The surface this antibody Fv covers is made of two helical patches and a stretch near the N-terminus of a helix-turn-helix protein from Jatrophihabitans sp. GAS493. Nothing here has been tested in an assay: the structures and all effects on binding are a model's predictions.

Target: MTTMTESPTVDLDQAAAICGVSKATIRKWVQRQHIRRLPGGRYDVHELLHWIDTRDPDALFARAGIAMRDRP

Starting Fv: VH: EVQLQESGPSLVKPSQTLSLTCSVTGDSITNGIWNWIRKFPGNKLEYMGYIILFDVTYYNPSLESRISITRDTSKNQYYLQLNSVTTEDTATYFCARSKRRREAMYWGQGTTLTVSS VL: QAVVTQESALTTSPGETVTLTCRSSTGAVTDDHYPNWVQEKPDHLFTGLIGGTSNRAPGVPARFSGSLIGDKAALTITGAQTEDEAIYFCALWYSGIWVFGGGTKLTVL

Folding the sequences together gives this model.
Amino acid sequence: MTTMTESPTVDLDQAAAICGVSKATIRKWVQRQHIRRLPGGRYDVHELLHWIDTRDPDALFARAGIAMRDRP
Amino acid sequence: EVQLQESGPSLVKPSQTLSLTCSVTGDSITNGIWNWIRKFPGNKLEYMGYIILFDVTYYNPSLESRISITRDTSKNQYYLQLNSVTTEDTATYFCARSKRRREAMYWGQGTTLTVSS
Amino acid sequence: QAVVTQESALTTSPGETVTLTCRSSTGAVTDDHYPNWVQEKPDHLFTGLIGGTSNRAPGVPARFSGSLIGDKAALTITGAQTEDEAIYFCALWYSGIWVFGGGTKLTVL
């Protein structure tokens, strides 16, 4: 019997919304091995949070369509 | 700026359920990681758990059998429930928000809750 | 079970530089622990100072800086002020939860 606390998981739509990106971007992150796609099309929330914490700080806040790609 | 304010009873009897509310202004509770933390007498802090978008929660294993964190987006509030309390649950309870784990948290003012018969 | 350890108390004087440290029982503290520093002043006034090792929160005076020094996270106050007398907690992230240190009581005389 395992008493370890499981990391929560979410589906693709939820992962995209939590990260503030498109589903296509989530799939690209999987393709580039930044995050893993788990059985049943699930994504580990702590892995998602870690990956987005290591990205450009302003990426998660680009809700107004500001051209964040202008940054070096 | 985001502001957080805890509310709830100051006294709860042993074996009952502790229930606290965090009221949030300045941003939506759909944005960020929404935490509960408590401070015991003697300056010991314990992280209790979080809630994020889609009601995804994660709890400190030490509390997992007793804790529930929920939210009501329409009220911009999130809640702590702790079942079967004992005097050892006497503490000051804080809600706190982080946008990312690499950013400092914004803390509420805290609410002291005593468990006593 | 991770244990986070801080100095129990430090004394400094106005104008001096003081460094508080934060050690993990699991090994070296890294950026992946997201070291956070929180100041507590009387009546449970908690103020987040630093997150992610060195990211100062808006409005926090520039005299507060965070870093990794050797195997520990560190909070440095360069030119301590009398109002900096407080308890300082560090917190480290371990796979879903924050673990707090016991706090350092800083006295400024």

Numbering is sequential along each chain, not by an antibody scheme. Initially, heavy-chain CDR-H2 covers target Pro8, Ala17, Ile18 and His46, while CDR-H3 and light-chain Tyr34 meet the helix around target His50 and Asp53. Each round alters the incumbent, the best design so far, and is judged against it.

## Round 1: Three loops

Heavy-chain Phe54Asn, Arg100Phe and Arg101Met, with light-chain Asp32Leu, have a strongly negative predicted effect. No reliable pose emerges, so only the old contacts offer clues. The set removes a ring lying against target Gln14, Ala17 and Ile18 and a salt bridge to target Asp53, and either loss could matter.

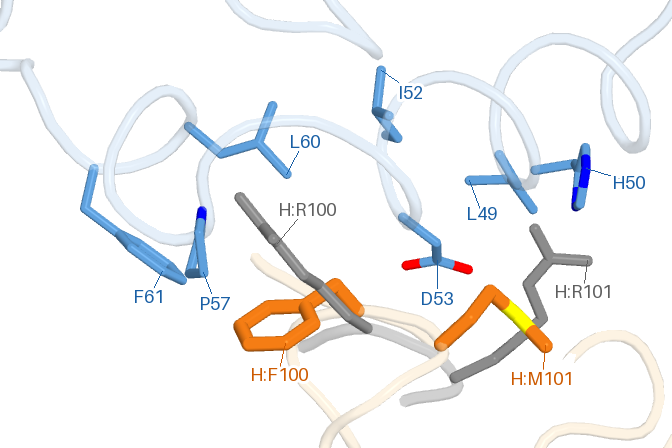
Heavy-chain Arg100Phe and Arg101Met overlaid on the earlier pose near target Asp53 and Pro57, with old side chains gray, new ones orange and target residues blue. Each close-up shows one of several predicted models, with close polar atoms joined by dashes; the text goes by what most predictions agree on, which may be fewer bonds.

## Round 2: Heavy-chain 58 and 100

For heavy-chain Tyr58Asn and Arg100Phe, the predicted effect is negative. The tyrosine rests against target Thr5, Pro8 and His46, whereas the smaller asparagine only grazes that area. In a shifted pose, the phenylalanine meets target Ile52 but lacks the arginine's hydrogen bond to the target Pro57 backbone.

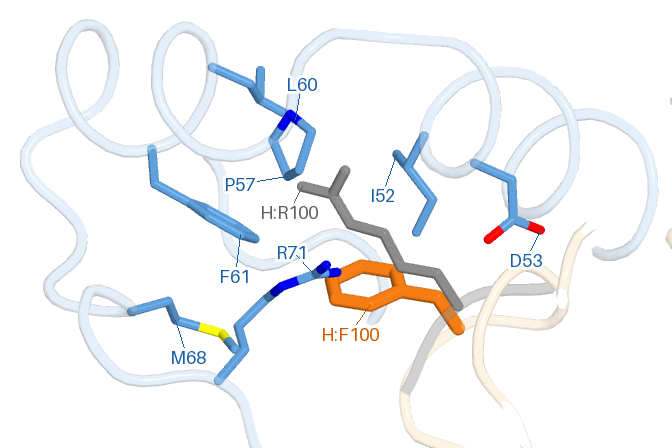
Heavy-chain Arg100Phe near target Ile52, Asp53 and Pro57.

## Round 3: Charges in CDR-H3

Heavy-chain Lys99Leu, Arg101Leu and Arg102Lys give a positive predicted effect and enter the incumbent. Heavy-chain Leu99 loses contact with target Phe61. Heavy-chain Leu101 gives up the salt bridge but still lies against target Leu49, and both it and neighbouring Lys102 hydrogen-bond to target Asp53 through their backbones.

Light-chain Tyr34 and Ser95 gain hydrogen bonds to target His50 and His46 respectively, while heavy-chain Arg100 leaves target Pro57 and pairs with Asp53. Leucine against leucine and a less crowded positive charge may help, though no replacement is isolated.

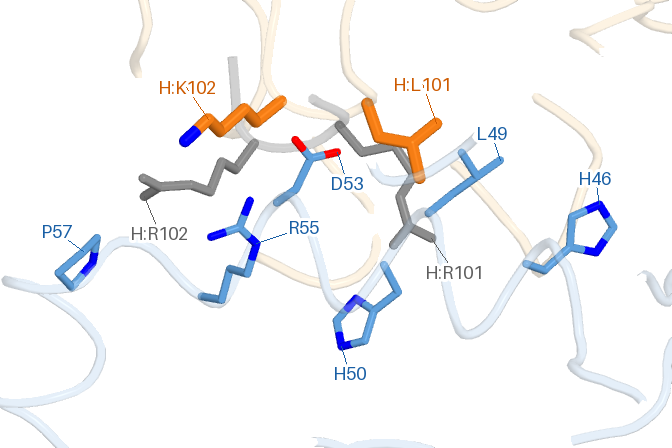
Heavy-chain Arg101Leu and Arg102Lys beside target Leu49 and Asp53.

## Round 4: Around the target histidines

The predicted effect of heavy-chain Tyr50Leu and Leu101Lys plus light-chain Asp32Leu and Tyr34His is strongly negative. In the incumbent, the two tyrosines each supply packing and hydrogen bonding, to target His46 and His50 respectively. Disturbing both may explain why the variant cannot be placed reliably.

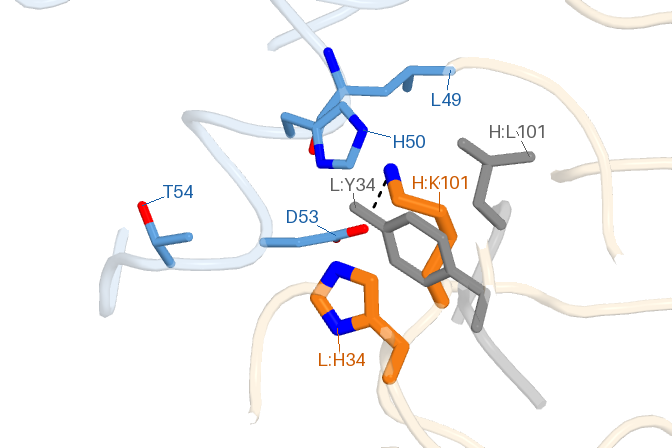
Heavy-chain Leu101Lys and light-chain Tyr34His near target Leu49, His50 and Asp53.

## Round 5: Neighbours of target His46

Pairing heavy-chain Tyr50Ile with light-chain Gly96Tyr has a large negative predicted effect, and the pose is uncertain. Isoleucine cannot reproduce the tyrosine's hydrogen bond to target His46. The glycine only brushes that histidine, and a bulky ring in its place might crowd the site.

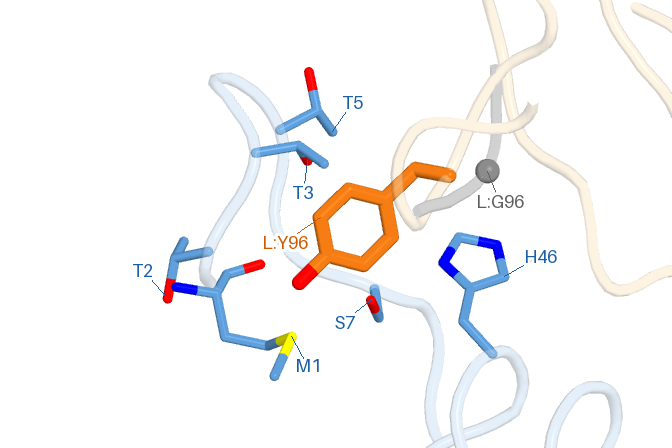
Light-chain Gly96Tyr overlaid on the earlier pose near target Thr5 and His46.

## Round 6: Nonpolar heavy-chain contacts

Heavy-chain Leu53Ile, Phe54Pro and Leu101Tyr come out strongly negative in the prediction, without a dependable pose. The first two positions normally cover target Ala17 and Ile18, and proline may distort their loop. Tyrosine could also be too large beside target Leu49.

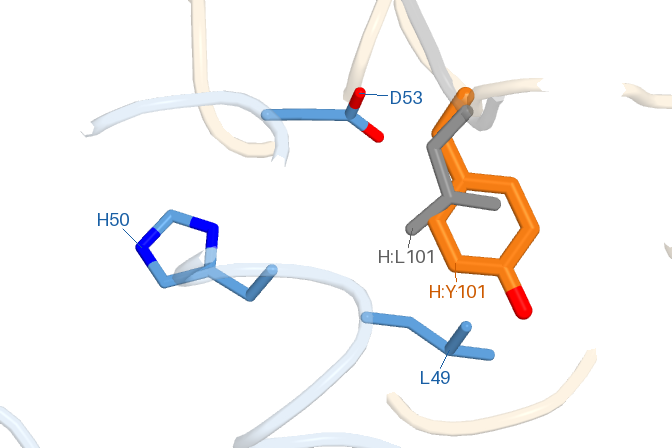
Heavy-chain Leu101Tyr overlaid on the earlier pose near target Leu49 and Asp53.

## Round 7: Hydrogen-bonding groups

With heavy-chain Tyr50Phe and Arg100Lys and light-chain Tyr34Gln, the predicted effect is strongly negative. Phenylalanine lacks the hydroxyl that bonds to target His46, lysine changes the group facing target Asp53, and glutamine removes the ring against target His50. Even conservative replacements may disrupt geometry, but the new contacts are too uncertain to read.

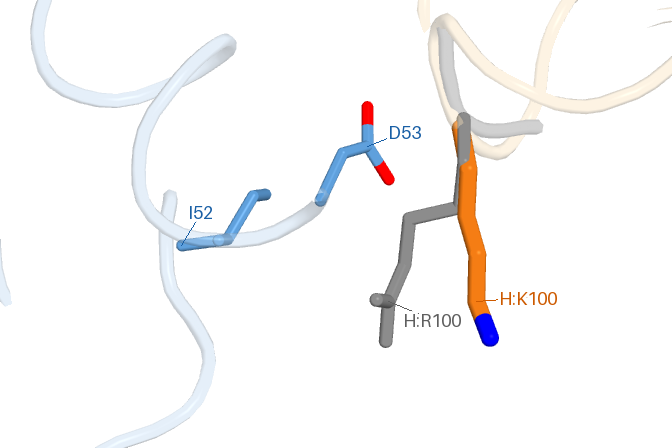
Heavy-chain Arg100Lys overlaid on the earlier pose beside target Ile52 and Asp53.

## Round 8: Leucines in CDR-H2

Heavy-chain Phe54Leu and Val56Leu produce a large negative predicted effect. The pose shifts: the first leucine keeps target Gln14 and Ile18 but loses Ala17, and the second meets target Val10 instead of Pro8. Both positions remain hydrophobic, which suggests that this surface also selects for shape.

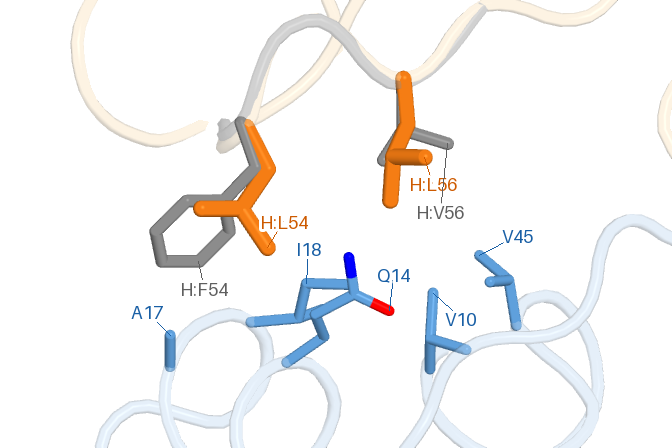
Heavy-chain Phe54Leu and Val56Leu near target Val10, Gln14 and Ile18, with the old binder overlaid on the new pose.

## Round 9: Two CDR-H2 rings

The prediction for heavy-chain Tyr50His and Phe54Ile is strongly negative, and no trustworthy pose results. Histidine may be too short to bond to target His46 as tyrosine does, while isoleucine lacks the broad face that covers target Gln14, Ala17 and Ile18.

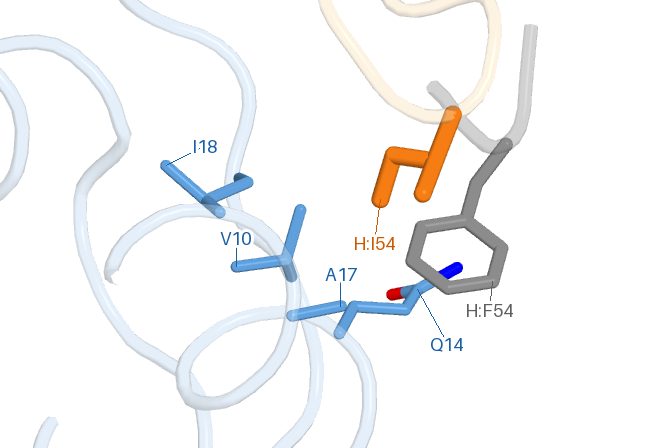
Heavy-chain Phe54Ile near target Gln14, Ala17 and Ile18.

## Round 10: Arginine, glycine and threonine

Together, heavy-chain Tyr50Arg and Phe54Gly and light-chain Asp32Thr have a strongly negative predicted effect. The original residues lie against target His46, the Ile18 patch and His50, respectively. Glycine leaves no side chain to cover its patch, a plausible cost, although the variant's placement is unresolved.

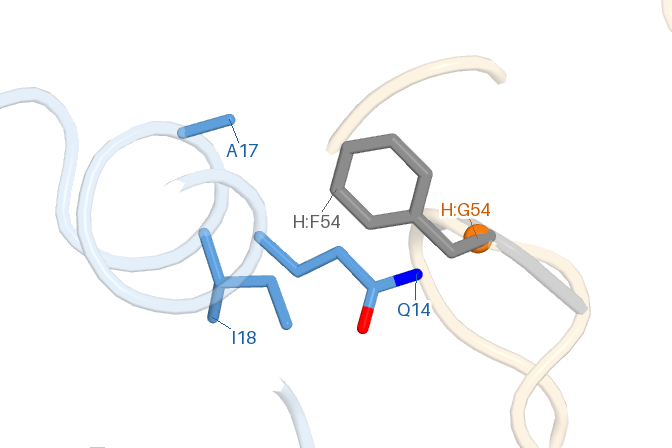
Heavy-chain Phe54Gly overlaid on the earlier pose beside target Gln14, Ala17 and Ile18.

## Round 11: Heavy-chain loops and CDR-L3

Heavy-chain Tyr58Gln and Leu101Arg join light-chain Trp93Thr and Ser95Met, and the predicted effect is strongly negative. The glutamine loses target His46 and a hydrogen bond to the target Thr5 backbone, and the threonine makes no lasting contact. The arginine and methionine both reach target His46, but in the shifted pose heavy-chain Tyr50 leaves it, and heavy-chain Lys102 loses its backbone bond to target Asp53. The new contacts apparently do not repay those losses.

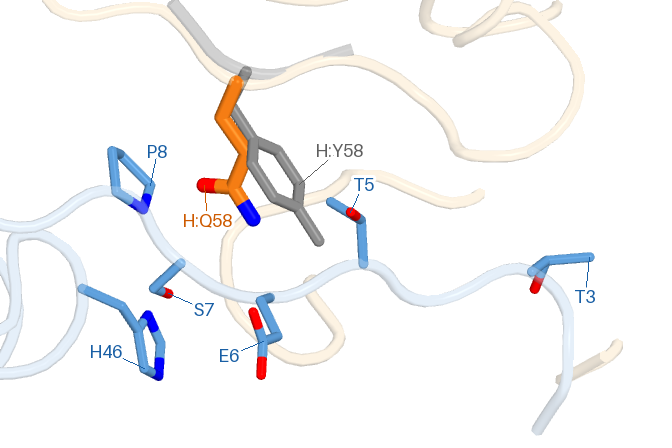
Heavy-chain Tyr58Gln near target Thr5, Pro8 and His46.

## Round 12: Two acids to serine

A positive predicted effect follows from heavy-chain Glu103Ser and light-chain Asp32Ser, and both are carried forward. The heavy-chain position has no stable target contact before or after, and the light-chain position loosens its contact with target His50 as the pose shifts. The contacts do not explain the gain, though less negative charge might suit a site containing target Asp53.

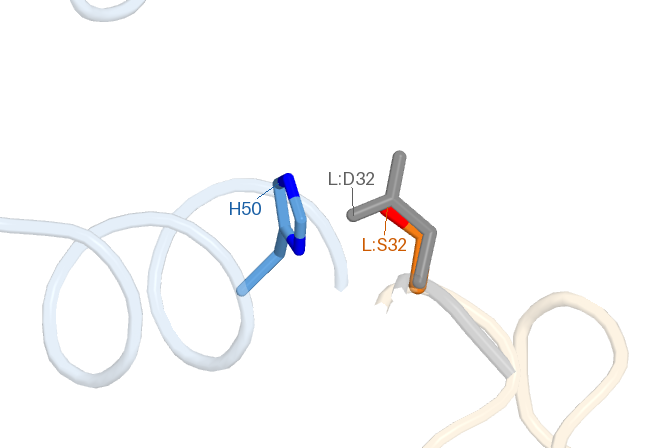
Light-chain Asp32Ser beside target His50, with the old binder overlaid on the new pose.

## Round 13: Across the interface

Combining heavy-chain Asp27Tyr, Leu53Asp and Tyr58Ile with light-chain Tyr34Gly gives a strongly negative predicted effect and no credible pose. Heavy-chain position 27 has no regular contact to lose. Likelier causes are a charge facing nonpolar target Ala17 and Ile18, and the removal of rings that meet target Pro8, His46 and His50.

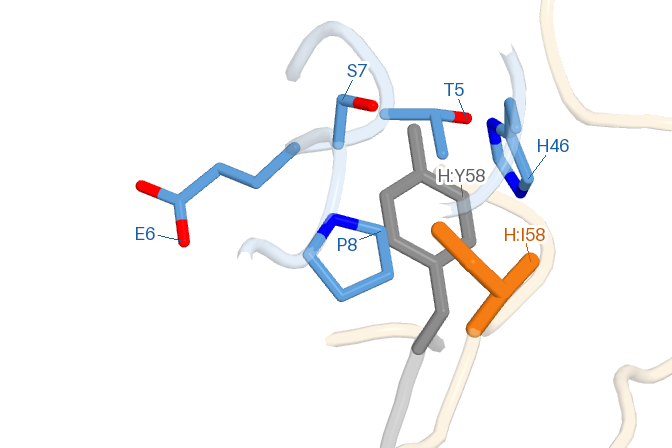
Heavy-chain Tyr58Ile near target Thr5, Pro8 and His46.

## Round 14: Side-chain size

For heavy-chain Tyr50Val, Leu99Trp and Lys102Trp with light-chain Ser32Thr, the predicted effect is strongly negative. Valine cannot keep the hydrogen bond to target His46, and two tryptophans may crowd CDR-H3 near target Asp53. Without a reliable pose, these explanations remain tentative.

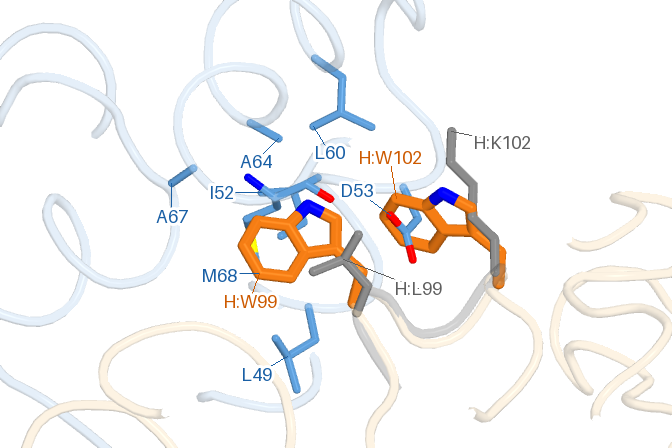
Heavy-chain Leu99Trp and Lys102Trp overlaid on the earlier pose near target Asp53 and Leu60.

## Round 15: All three heavy-chain loops

Heavy-chain Gly26Pro, Asn31Gly, Tyr50Ser and Lys102Arg have a large negative predicted effect, leaving the pose undefined. The first two positions make no persistent contact in the incumbent, and the arginine restores a starting residue. Suspicion therefore falls on losing the tyrosine at target His46, though altered loop shape could contribute.

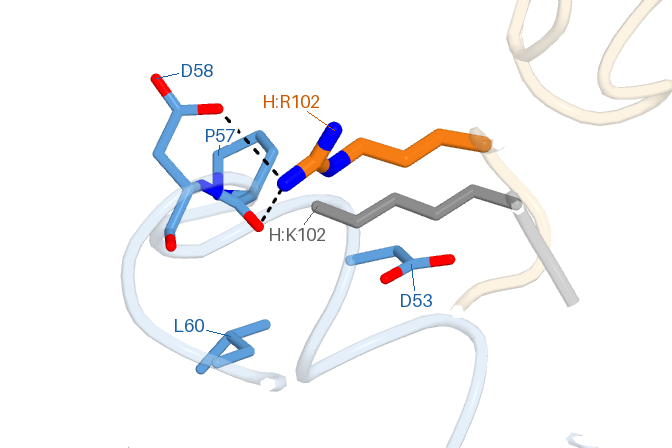
Heavy-chain Lys102Arg near target Asp53 and Pro57.

## Round 16: Charges near target His46

Heavy-chain Tyr50Arg with light-chain Ser95Asp is strongly negative in its predicted effect. In a shifted pose, the arginine still hydrogen-bonds to target His46 but loses the ring's packing, while the aspartate, like the serine, only skims that histidine. A hydrogen bond alone seems insufficient here, although the added acid may share the blame.

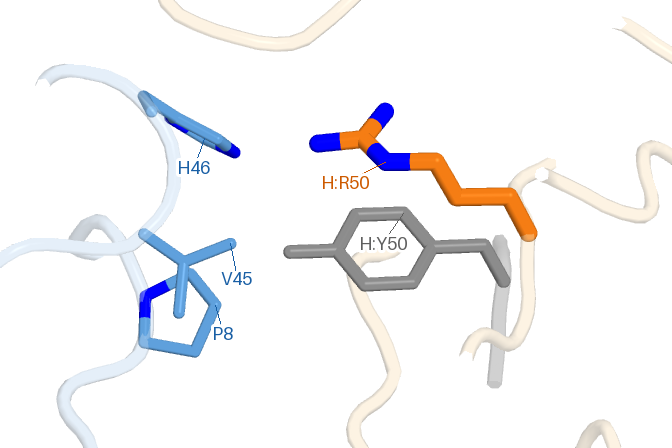
Heavy-chain Tyr50Arg near target Pro8, Val45 and His46.

## Round 17: CDR-H1, CDR-H3 and CDR-L2

The predicted effect of heavy-chain Gly32Val and Tyr106Asn with light-chain Pro58Leu is about neutral, so the incumbent stays. Neither heavy-chain position holds a target contact, and the light-chain replacement loses target Asp70. As the pose shifts, heavy-chain Asn31 gains contacts with target Ala17 and Ile18, perhaps offsetting that loss.

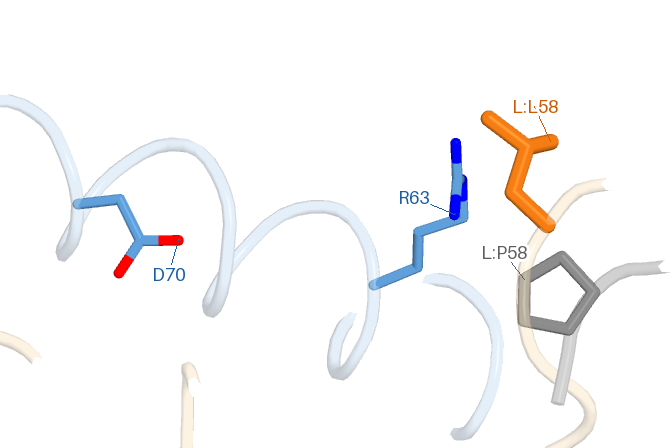
Light-chain Pro58Leu near target Arg63 and Asp70.

## Round 18: Four loops

Heavy-chain Thr30Asp, Asp55Gly and Ala104Pro, with light-chain Ser95Asn, have a positive predicted effect and are kept. Where the serine only grazes target His46, the asparagine hydrogen-bonds to it through both backbone and side chain. Heavy-chain Glu64 meanwhile loses its bond to target Thr5. The new bonds are a plausible source of the gain, but the three heavy-chain replacements, though without stable contacts, may help by shaping their loops.

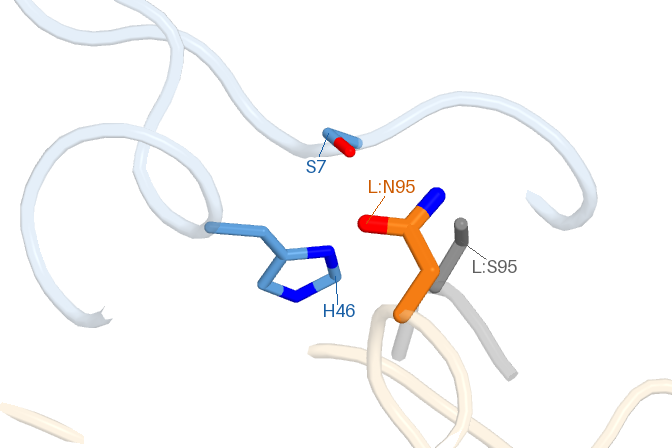
Light-chain Ser95Asn beside target Ser7 and His46.

## The resulting design

The round 18 design is the best overall, with a large positive predicted effect relative to the start and a confidently modelled interface. It combines the replacements from rounds 3, 12 and 18.

Final Fv: VH: EVQLQESGPSLVKPSQTLSLTCSVTGDSIDNGIWNWIRKFPGNKLEYMGYIILFGVTYYNPSLESRISITRDTSKNQYYLQLNSVTTEDTATYFCARSLRLKSPMYWGQGTTLTVSS VL: QAVVTQESALTTSPGETVTLTCRSSTGAVTDSHYPNWVQEKPDHLFTGLIGGTSNRAPGVPARFSGSLIGDKAALTITGAQTEDEAIYFCALWYNGIWVFGGGTKLTVL

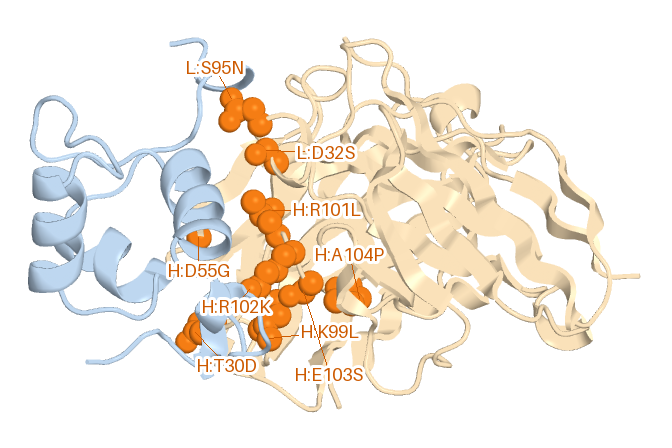
The whole final complex, with the target pale blue, the binder pale orange and side chains that differ from the start as orange spheres.

## What this target wants

The predictions favor an aromatic CDR-H2: heavy-chain Tyr50 offering both ring and hydroxyl to target His46, heavy-chain Tyr58 spanning target Pro8 and His46, and heavy-chain Phe54 covering target Gln14, Ala17 and Ile18. Nonpolar heavy-chain Ile52, Leu53 and Val56 complete that face. On the light chain, the favored residues are Tyr34, bonding to target His50, and Asn95, a neutral polar partner for target His46.

In CDR-H3, the predictions favor heavy-chain Leu101 against target Leu49. Target Asp53 is then held by a salt bridge from heavy-chain Arg100 and by backbone hydrogen bonds from heavy-chain Leu101 and Lys102.

The predictions argue against replacing heavy-chain Tyr50, Phe54 or Tyr58, or light-chain Tyr34, even with similar residues. Every set that alters one of them fares worse, although none is changed alone. The predicted gains come from keeping those four rings and adjusting charge and hydrogen bonding around them.